# Substitutions in a nanobody against a Pseudomonas monooxygenase

The target was antibiotic biosynthesis monooxygenase from the Pseudomonas aeruginosa group.

Target sequence: MPALNPASHVVSIRARRGQSQLLGQRLHALALLGRAVPGCLRYEVSQAGEDADLWLIHSAWSDEDALLAHLCGEAQRVFAEVLWQALAATLEIEERIL

Starting nanobody, numbered sequentially along the chain: EVQLVESGGGVVQPGRSLRLSCAASGFTFSDYYMHWVRQAPGKGLEWIGWISSRGRTAYNPSLKSLVTISRDDSTNTLYLQMNSLRAEDTAIYYCARGKGPLPYTRGSYWGKGTLVTVSS

Predicted complex (target, then binder):
């Protein structure tokens, strides 16, 4: 088997007040697209247990290039949209990549 | 004080090339991902690409054949080369400092932008 540079990626996204359900819909749609990307091993969207406005994206990838292709494509578009459309207040990367 | 100042914008004819610059100060430029992002009139933000602290680049797939990002760490300057400009490339172009591959996170800084108008 060839050597891989496995990568994990955690994004936290805080919904603006009243927007959590719509934000979640956008993030679940992104997850469907992410799971279809070659190299995606896991792509999960969840709310943080005690905080319904805090959404977490956990993804795992067979290598860094697969993760970066996703981050440069659909993920970039969706993240920009949810911030610009005022669905999300903040977005943070909880684990560093590269 | 962190500052990012874009320059090189203006009116250009379709089909021409243009190079934008972003002068950075107030931080250790070589430690950061740098991004170019644009916003066309009446549209949302469109990410163009990044260049990592190590010089690795990544581009929006819809633009990758048209743009090249480079950096000069000795002069703290980020560059965007754009080729074969078309009317849809009319936008305000921003440079941004990011902690990683996304320019939207806490601790990101954005310049005020430079306007590029592609018009005959």
């Amino acid at each position: 088997m060839p050597a891989l540079n496995p990568a994990s990626h955690v994004v936290s996204i805080r919904a603006r007040r009243g927007q959590s359900q719509l934000l979640g819909q956008r993030l679940h749609a992104l997850a469907l697209l992410g799971r279809a990307v070659p190299g995606c091993l896991r792509y999960e969207v969840s709310q943080a247990g005690e905080d319904a406005d805090l959404w977490l994206i956990h993804s795992a990838w067979s290598d860094e290039d697969a993760l970066l292709a996703h981050l440069c494509g659909e993920a970039q578009r969706v993240f920009a949209e949810v911030l610009w459309q005022a669905l999300a207040a903040t977005l943070e990367i909880e684990e560093r990549i590269l | 004080e962190v500052q990012l100042v874009e320059s090189g914008g203006g009116v250009v004819q379709p089909g021409r090339s243009l190079r934008l610059s972003c002068a950075a100060s107030g931080f250790t430029f070589s430690d950061y991902y740098m991004h170019w992002v644009r916003q066309a009139p009446g549209k949302g933000l469109e990410w163009i690409g990044w260049i990592s602290s190590r010089g690795r680049t990544a581009y929006n797939p819809s633009l990758k054949s048209l743009v090249t990002i480079s950096r000069d760490d000795s002069t703290n300057t980020l560059y965007l080369q754009m080729n074969s400009l078309r009317a849809e490339d009319t936008a305000i172009y921003y440079c941004a400092r990011g902690k990683g591959p996304l320019p939207y996170t806490r601790g990101s800084y954005w310049g005020k932008g430079t306007l590029v108008t592609v018009s005959s």

All structures and outcomes described here were computed, and none was confirmed by experiment.

## P103Y

The predicted effect of P103Y, in the binder's CDR3 loop, on affinity was strongly detrimental. P103 had only grazed target Q76, yet the tyrosine candidate could not be placed reliably on the target. Proline restricts the backbone, so its value may have lain in shaping the loop. The starting design remained the reference, the best design so far.

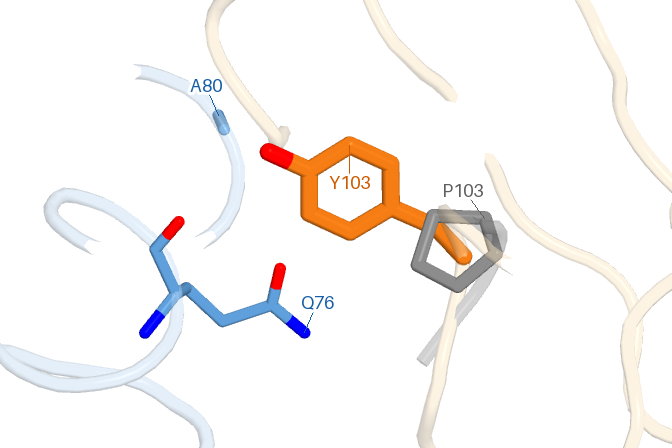
P103Y laid onto the earlier design's pose, with the old side chain gray, the new one orange, and target Q76 and A80 blue. Here and below, any dashes link polar atoms that lie close in one sampled model; the text follows the consensus of the predictions, so the two can differ.

## Y104V

With Y104V in CDR3, the binder was expected to grip the target far more loosely than the reference did. Y104 had hydrogen-bonded to target Q76 and rested against F79, A80 and L83. The rejected candidate had no dependable binding geometry, plausibly because valine was too short to cover this largely hydrophobic helical surface.

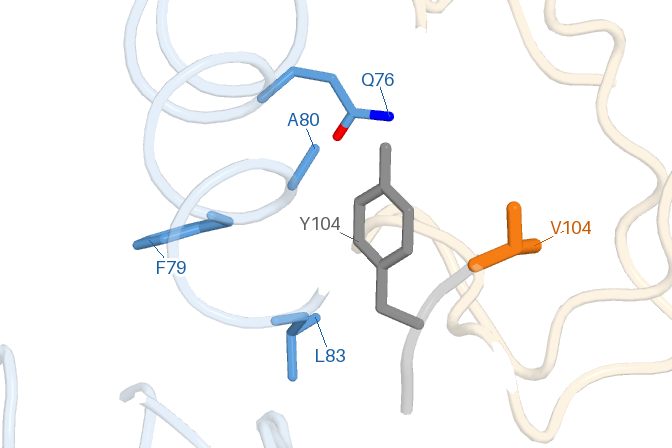
Y104V beside target Q76, F79, A80 and L83.

## T105Y

The CDR3 substitution T105Y left the reference as the better predicted binder. T105 had lain against the target strand at L91, E92 and I93, whereas the candidate's placement was uncertain. An aromatic ring may have been too bulky so close to the strand, and threonine stayed.

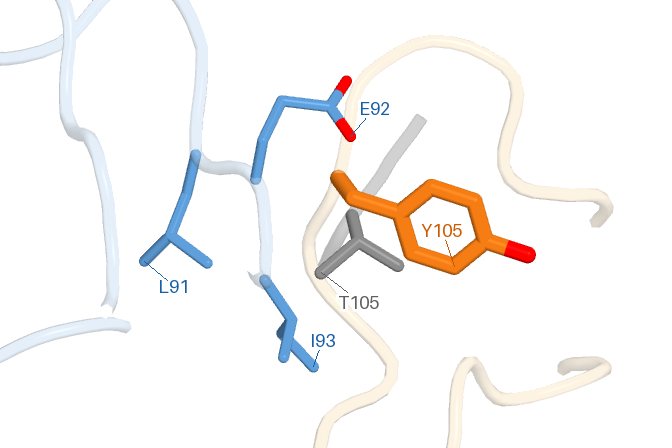
T105Y beside target L91, E92 and I93.

## Y33K

Predicted affinity fell sharply for Y33K in CDR1, and the substitution was dropped. Y33 had made no consistent contact with the target, and the lysine candidate gave no trustworthy complex, so the contacts did not explain the loss.

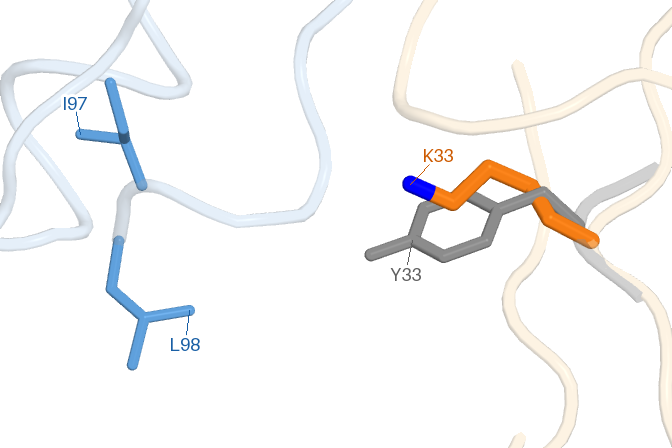
Y33K with target I97 and L98.

## L102I

In the model, L102I in CDR3 appeared to leave the binder better at binding, and this candidate became the reference. Isoleucine kept leucine's contacts with target Q76, F79 and I93 and also reached L71. Branching nearer the backbone may have suited this mostly nonpolar patch, although binder Q39 lost contact with target W84, and binder Y104 lost its hydrogen bond to target Q76.

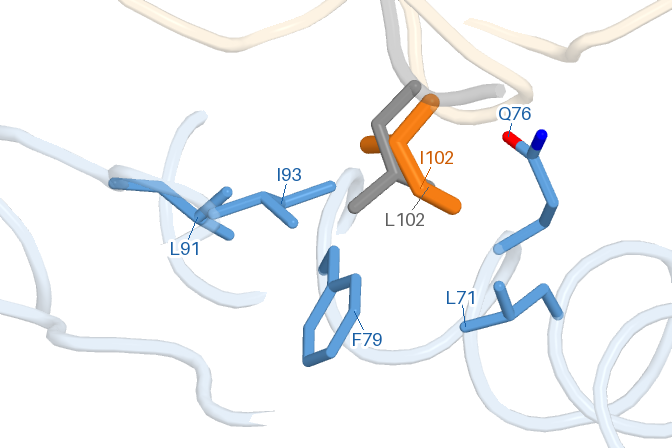
L102I among target L71, Q76, F79, L91 and I93.

## R56F

The computed effect of R56F, in CDR2, on affinity was detrimental, so arginine was retained. R56 had formed a salt bridge with target D65, while phenylalanine found no lasting partner. An uncharged ring cannot complement a carboxylate as arginine does, which probably accounted for the loss.

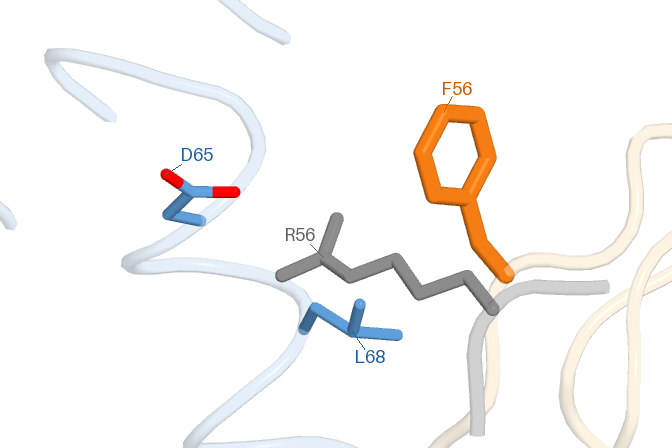
R56F with target D65 and L68.

## Y104S

Once Y104S was made in CDR3, the modelled grip was far looser than that of the reference, which stood. There, Y104 lay against target A80 and L83; with serine, no reliable arrangement emerged. Serine kept a hydroxyl and valine had kept hydrophobic character, but neither sufficed, suggesting that the ring's size and reach mattered.

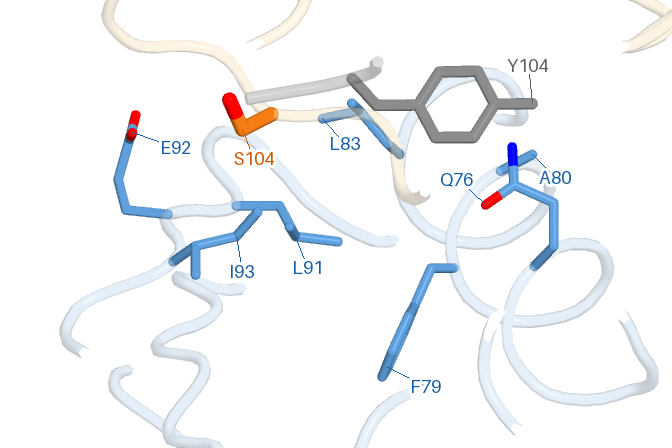
Y104S with target Q76, F79, A80, L83 and nearby L91, E92 and I93.

## R106A

The CDR3 candidate R106A was predicted to roughly match the reference as a binder and was not adopted. Arginine's salt bridge to target E92 disappeared, and alanine only brushed L91 and E92. The bridge apparently brought little net benefit, perhaps because immobilizing and desolvating a long charged side chain offset the attraction.

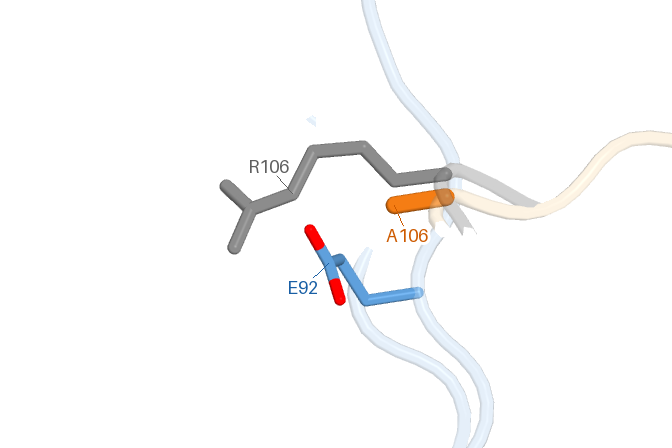
R106A beside target E92.

## R56Y

Predicted affinity went down for R56Y in CDR2, leaving the reference unchanged. Like phenylalanine, tyrosine gave up the salt bridge to target D65 and made no persistent contact in return. Its hydroxyl seemed a poor substitute for a positive charge.

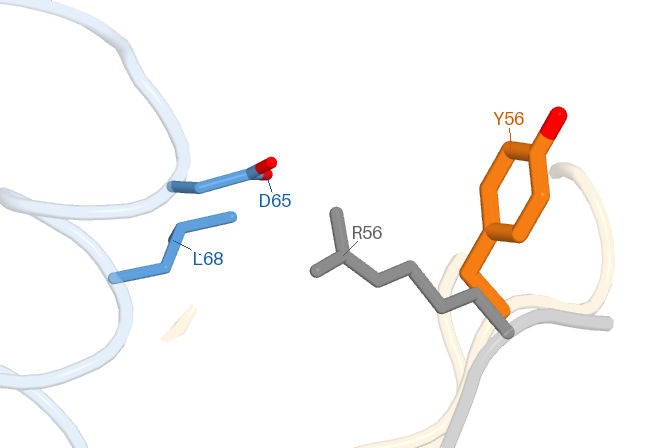
R56Y with target D65 and L68.

## I102N

In the model, I102N in CDR3 left the binder much worse at binding, and it was discarded. I102 had nestled among target L71, Q76, F79 and I93, but the asparagine candidate could not be positioned with confidence. The two side chains are similar in size, so the likely problem was a polar amide in mostly hydrophobic surroundings.

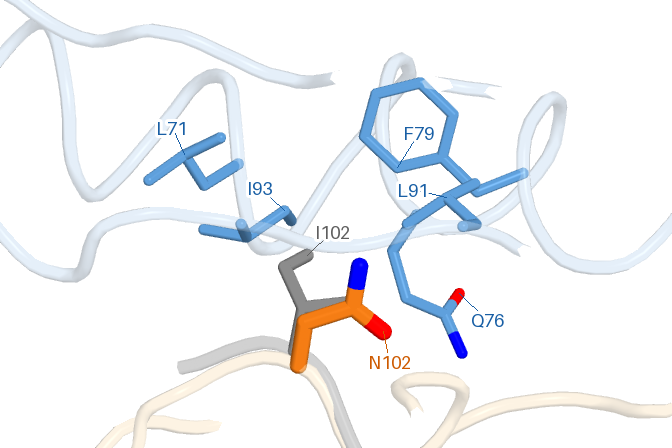
I102N among target L71, Q76, F79, L91 and I93.

## I102M

At the same CDR3 position, I102M had a detrimental effect on predicted affinity, and isoleucine stayed. Methionine still met target L71, Q76, F79 and I93 and added A75, while binder P101 lost contact with target L68. The longer, more flexible chain may have cost more to order or nudged the loop, so a wider reach did not mean a better fit.

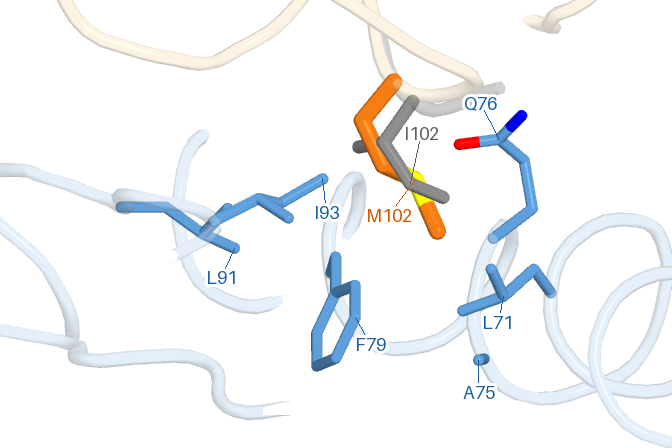
I102M among target L71, A75, Q76, F79, L91 and I93.

## P103L

With P103L in CDR3, the binder was expected to hold the target far more weakly than the reference did, so proline was kept. Its contact with target Q76 had been marginal, yet leucine left the binding mode unresolved. Large losses with both an aromatic and an aliphatic replacement supported a role for proline in the loop's shape.

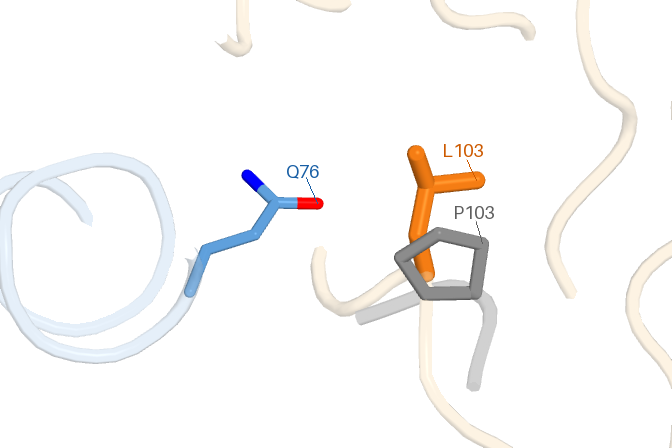
P103L beside target Q76.

## R106S

The CDR3 candidate R106S was predicted to outperform the reference as a binder and replaced it, carrying L102I along. The salt bridge to target E92 gave way to hydrogen bonding with the same residue, involving both side chain and backbone. Since alanine had merely matched arginine, the gain probably came from serine's short polar group rather than from smallness alone.

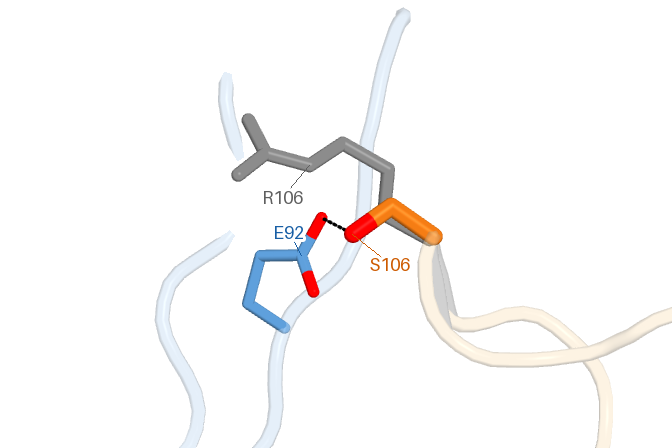
R106S beside target E92.

## Y33V

Predicted affinity went up for Y33V in CDR1, which joined L102I+R106S in the reference. Where tyrosine had lacked a steady partner, valine settled against target L98. In CDR2, binder W50 and S52 also gained contact with that leucine, and S52 hydrogen-bonded to its backbone. A compact hydrophobic residue seemed to offer L98 a niche that neither bulky tyrosine nor charged lysine could provide.

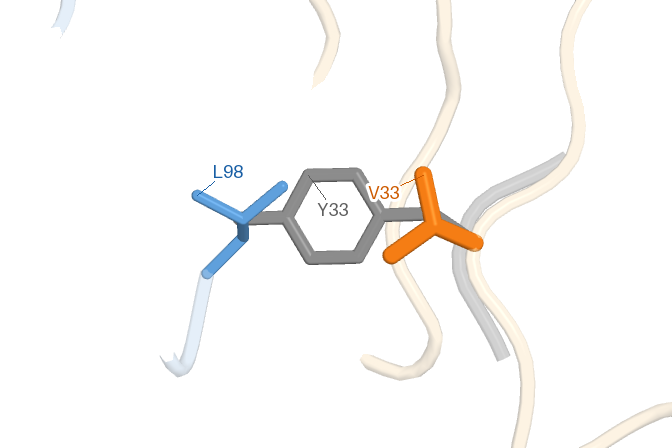
Y33V beside target L98.

## S106Y

In the model, S106Y in CDR3 appeared to make binding much worse, and serine was retained. S106 had hydrogen-bonded to target E92, whereas the tyrosine candidate had no well-defined placement. As at neighboring binder position 105, a large ring probably crowded the target strand.

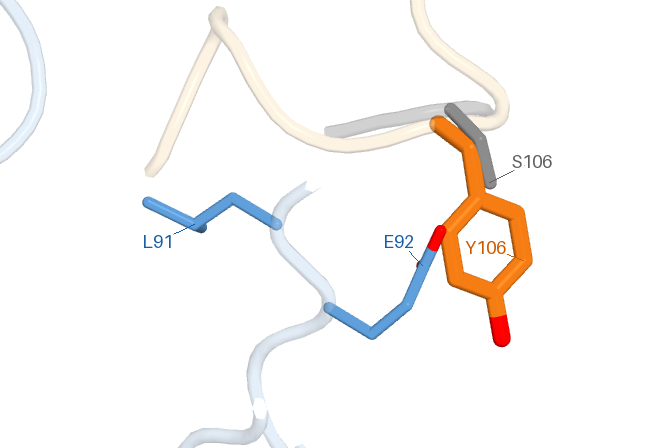
S106Y laid onto the earlier design's pose, with target L91 and E92.

## R54Q

Essentially no effect on affinity was expected from R54Q in CDR2, and the reference stood. Arginine and glutamine both just skimmed target L98, consistent with a peripheral position where charge mattered little.

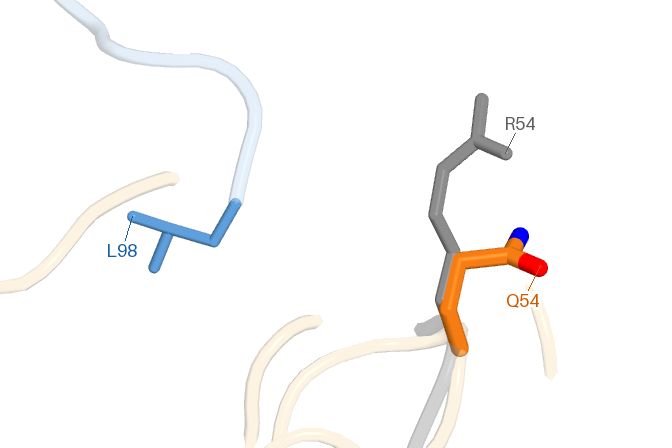
R54Q with target L98.

## I102L

Once I102L restored the starting CDR3 residue, the binder was predicted to grip more tightly than the reference did, and the substitution was kept. Leucine touched target Q76, F79 and I93 but no longer L71. Binder P61 gained contact with target G73, and binder T105 with target E92. Meanwhile, binder W50 left target C72, and binder P101 lost its contact with target L68 and its backbone hydrogen bond to Q76.

These exchanges did not clearly explain why the earlier preference reversed. Y33V+R106S had arrived in between, so the better isomer may have depended on its surroundings, though neither substitution could be singled out.

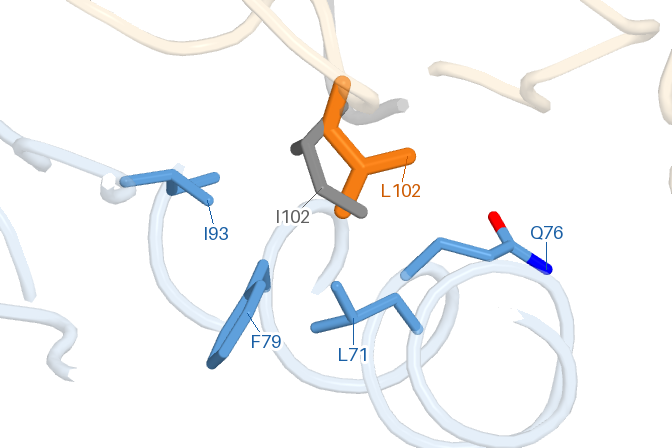
I102L among target L71, Q76, F79 and I93.

## The best design and what the target favored

The best design overall was: EVQLVESGGGVVQPGRSLRLSCAASGFTFSDYVMHWVRQAPGKGLEWIGWISSRGRTAYNPSLKSLVTISRDDSTNTLYLQMNSLRAEDTAIYYCARGKGPLPYTSGSYWGKGTLVTVSS

It differed from the start by Y33V+R106S and was predicted to bind far better, with a confidently modelled interface.

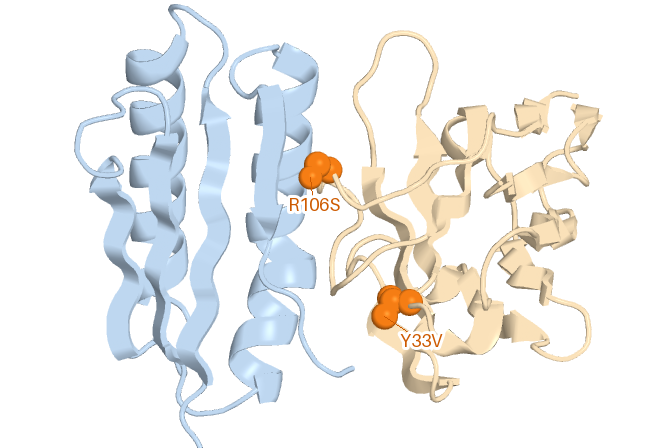
The final complex, with the target pale blue, the binder pale orange, and side chains that differ from the start as orange spheres.

The predictions favored a CDR3 that spanned the target's helical surface and adjacent strand. Binder position 102 needed a branched hydrophobic residue against target F79 and I93, with leucine preferred in the final setting. Proline was favored at 103, and tyrosine at 104 over target A80 and L83. Along the strand, compact T105 and hydrogen-bonding S106 suited target E92 and its surroundings.

Outside CDR3, the predictions favored a small hydrophobic residue at binder position 33, meeting target L98 alongside binder W50 and S52, and positively charged R56 opposite target D65. Binder W47, P61, K99 and P101 also made contacts but, like W50 and S52, were never varied. The changes to avoid in the binder were aromatic rings at 56, 105 or 106, lysine at 33, asparagine or methionine at 102, replacing P103, and shrinking Y104.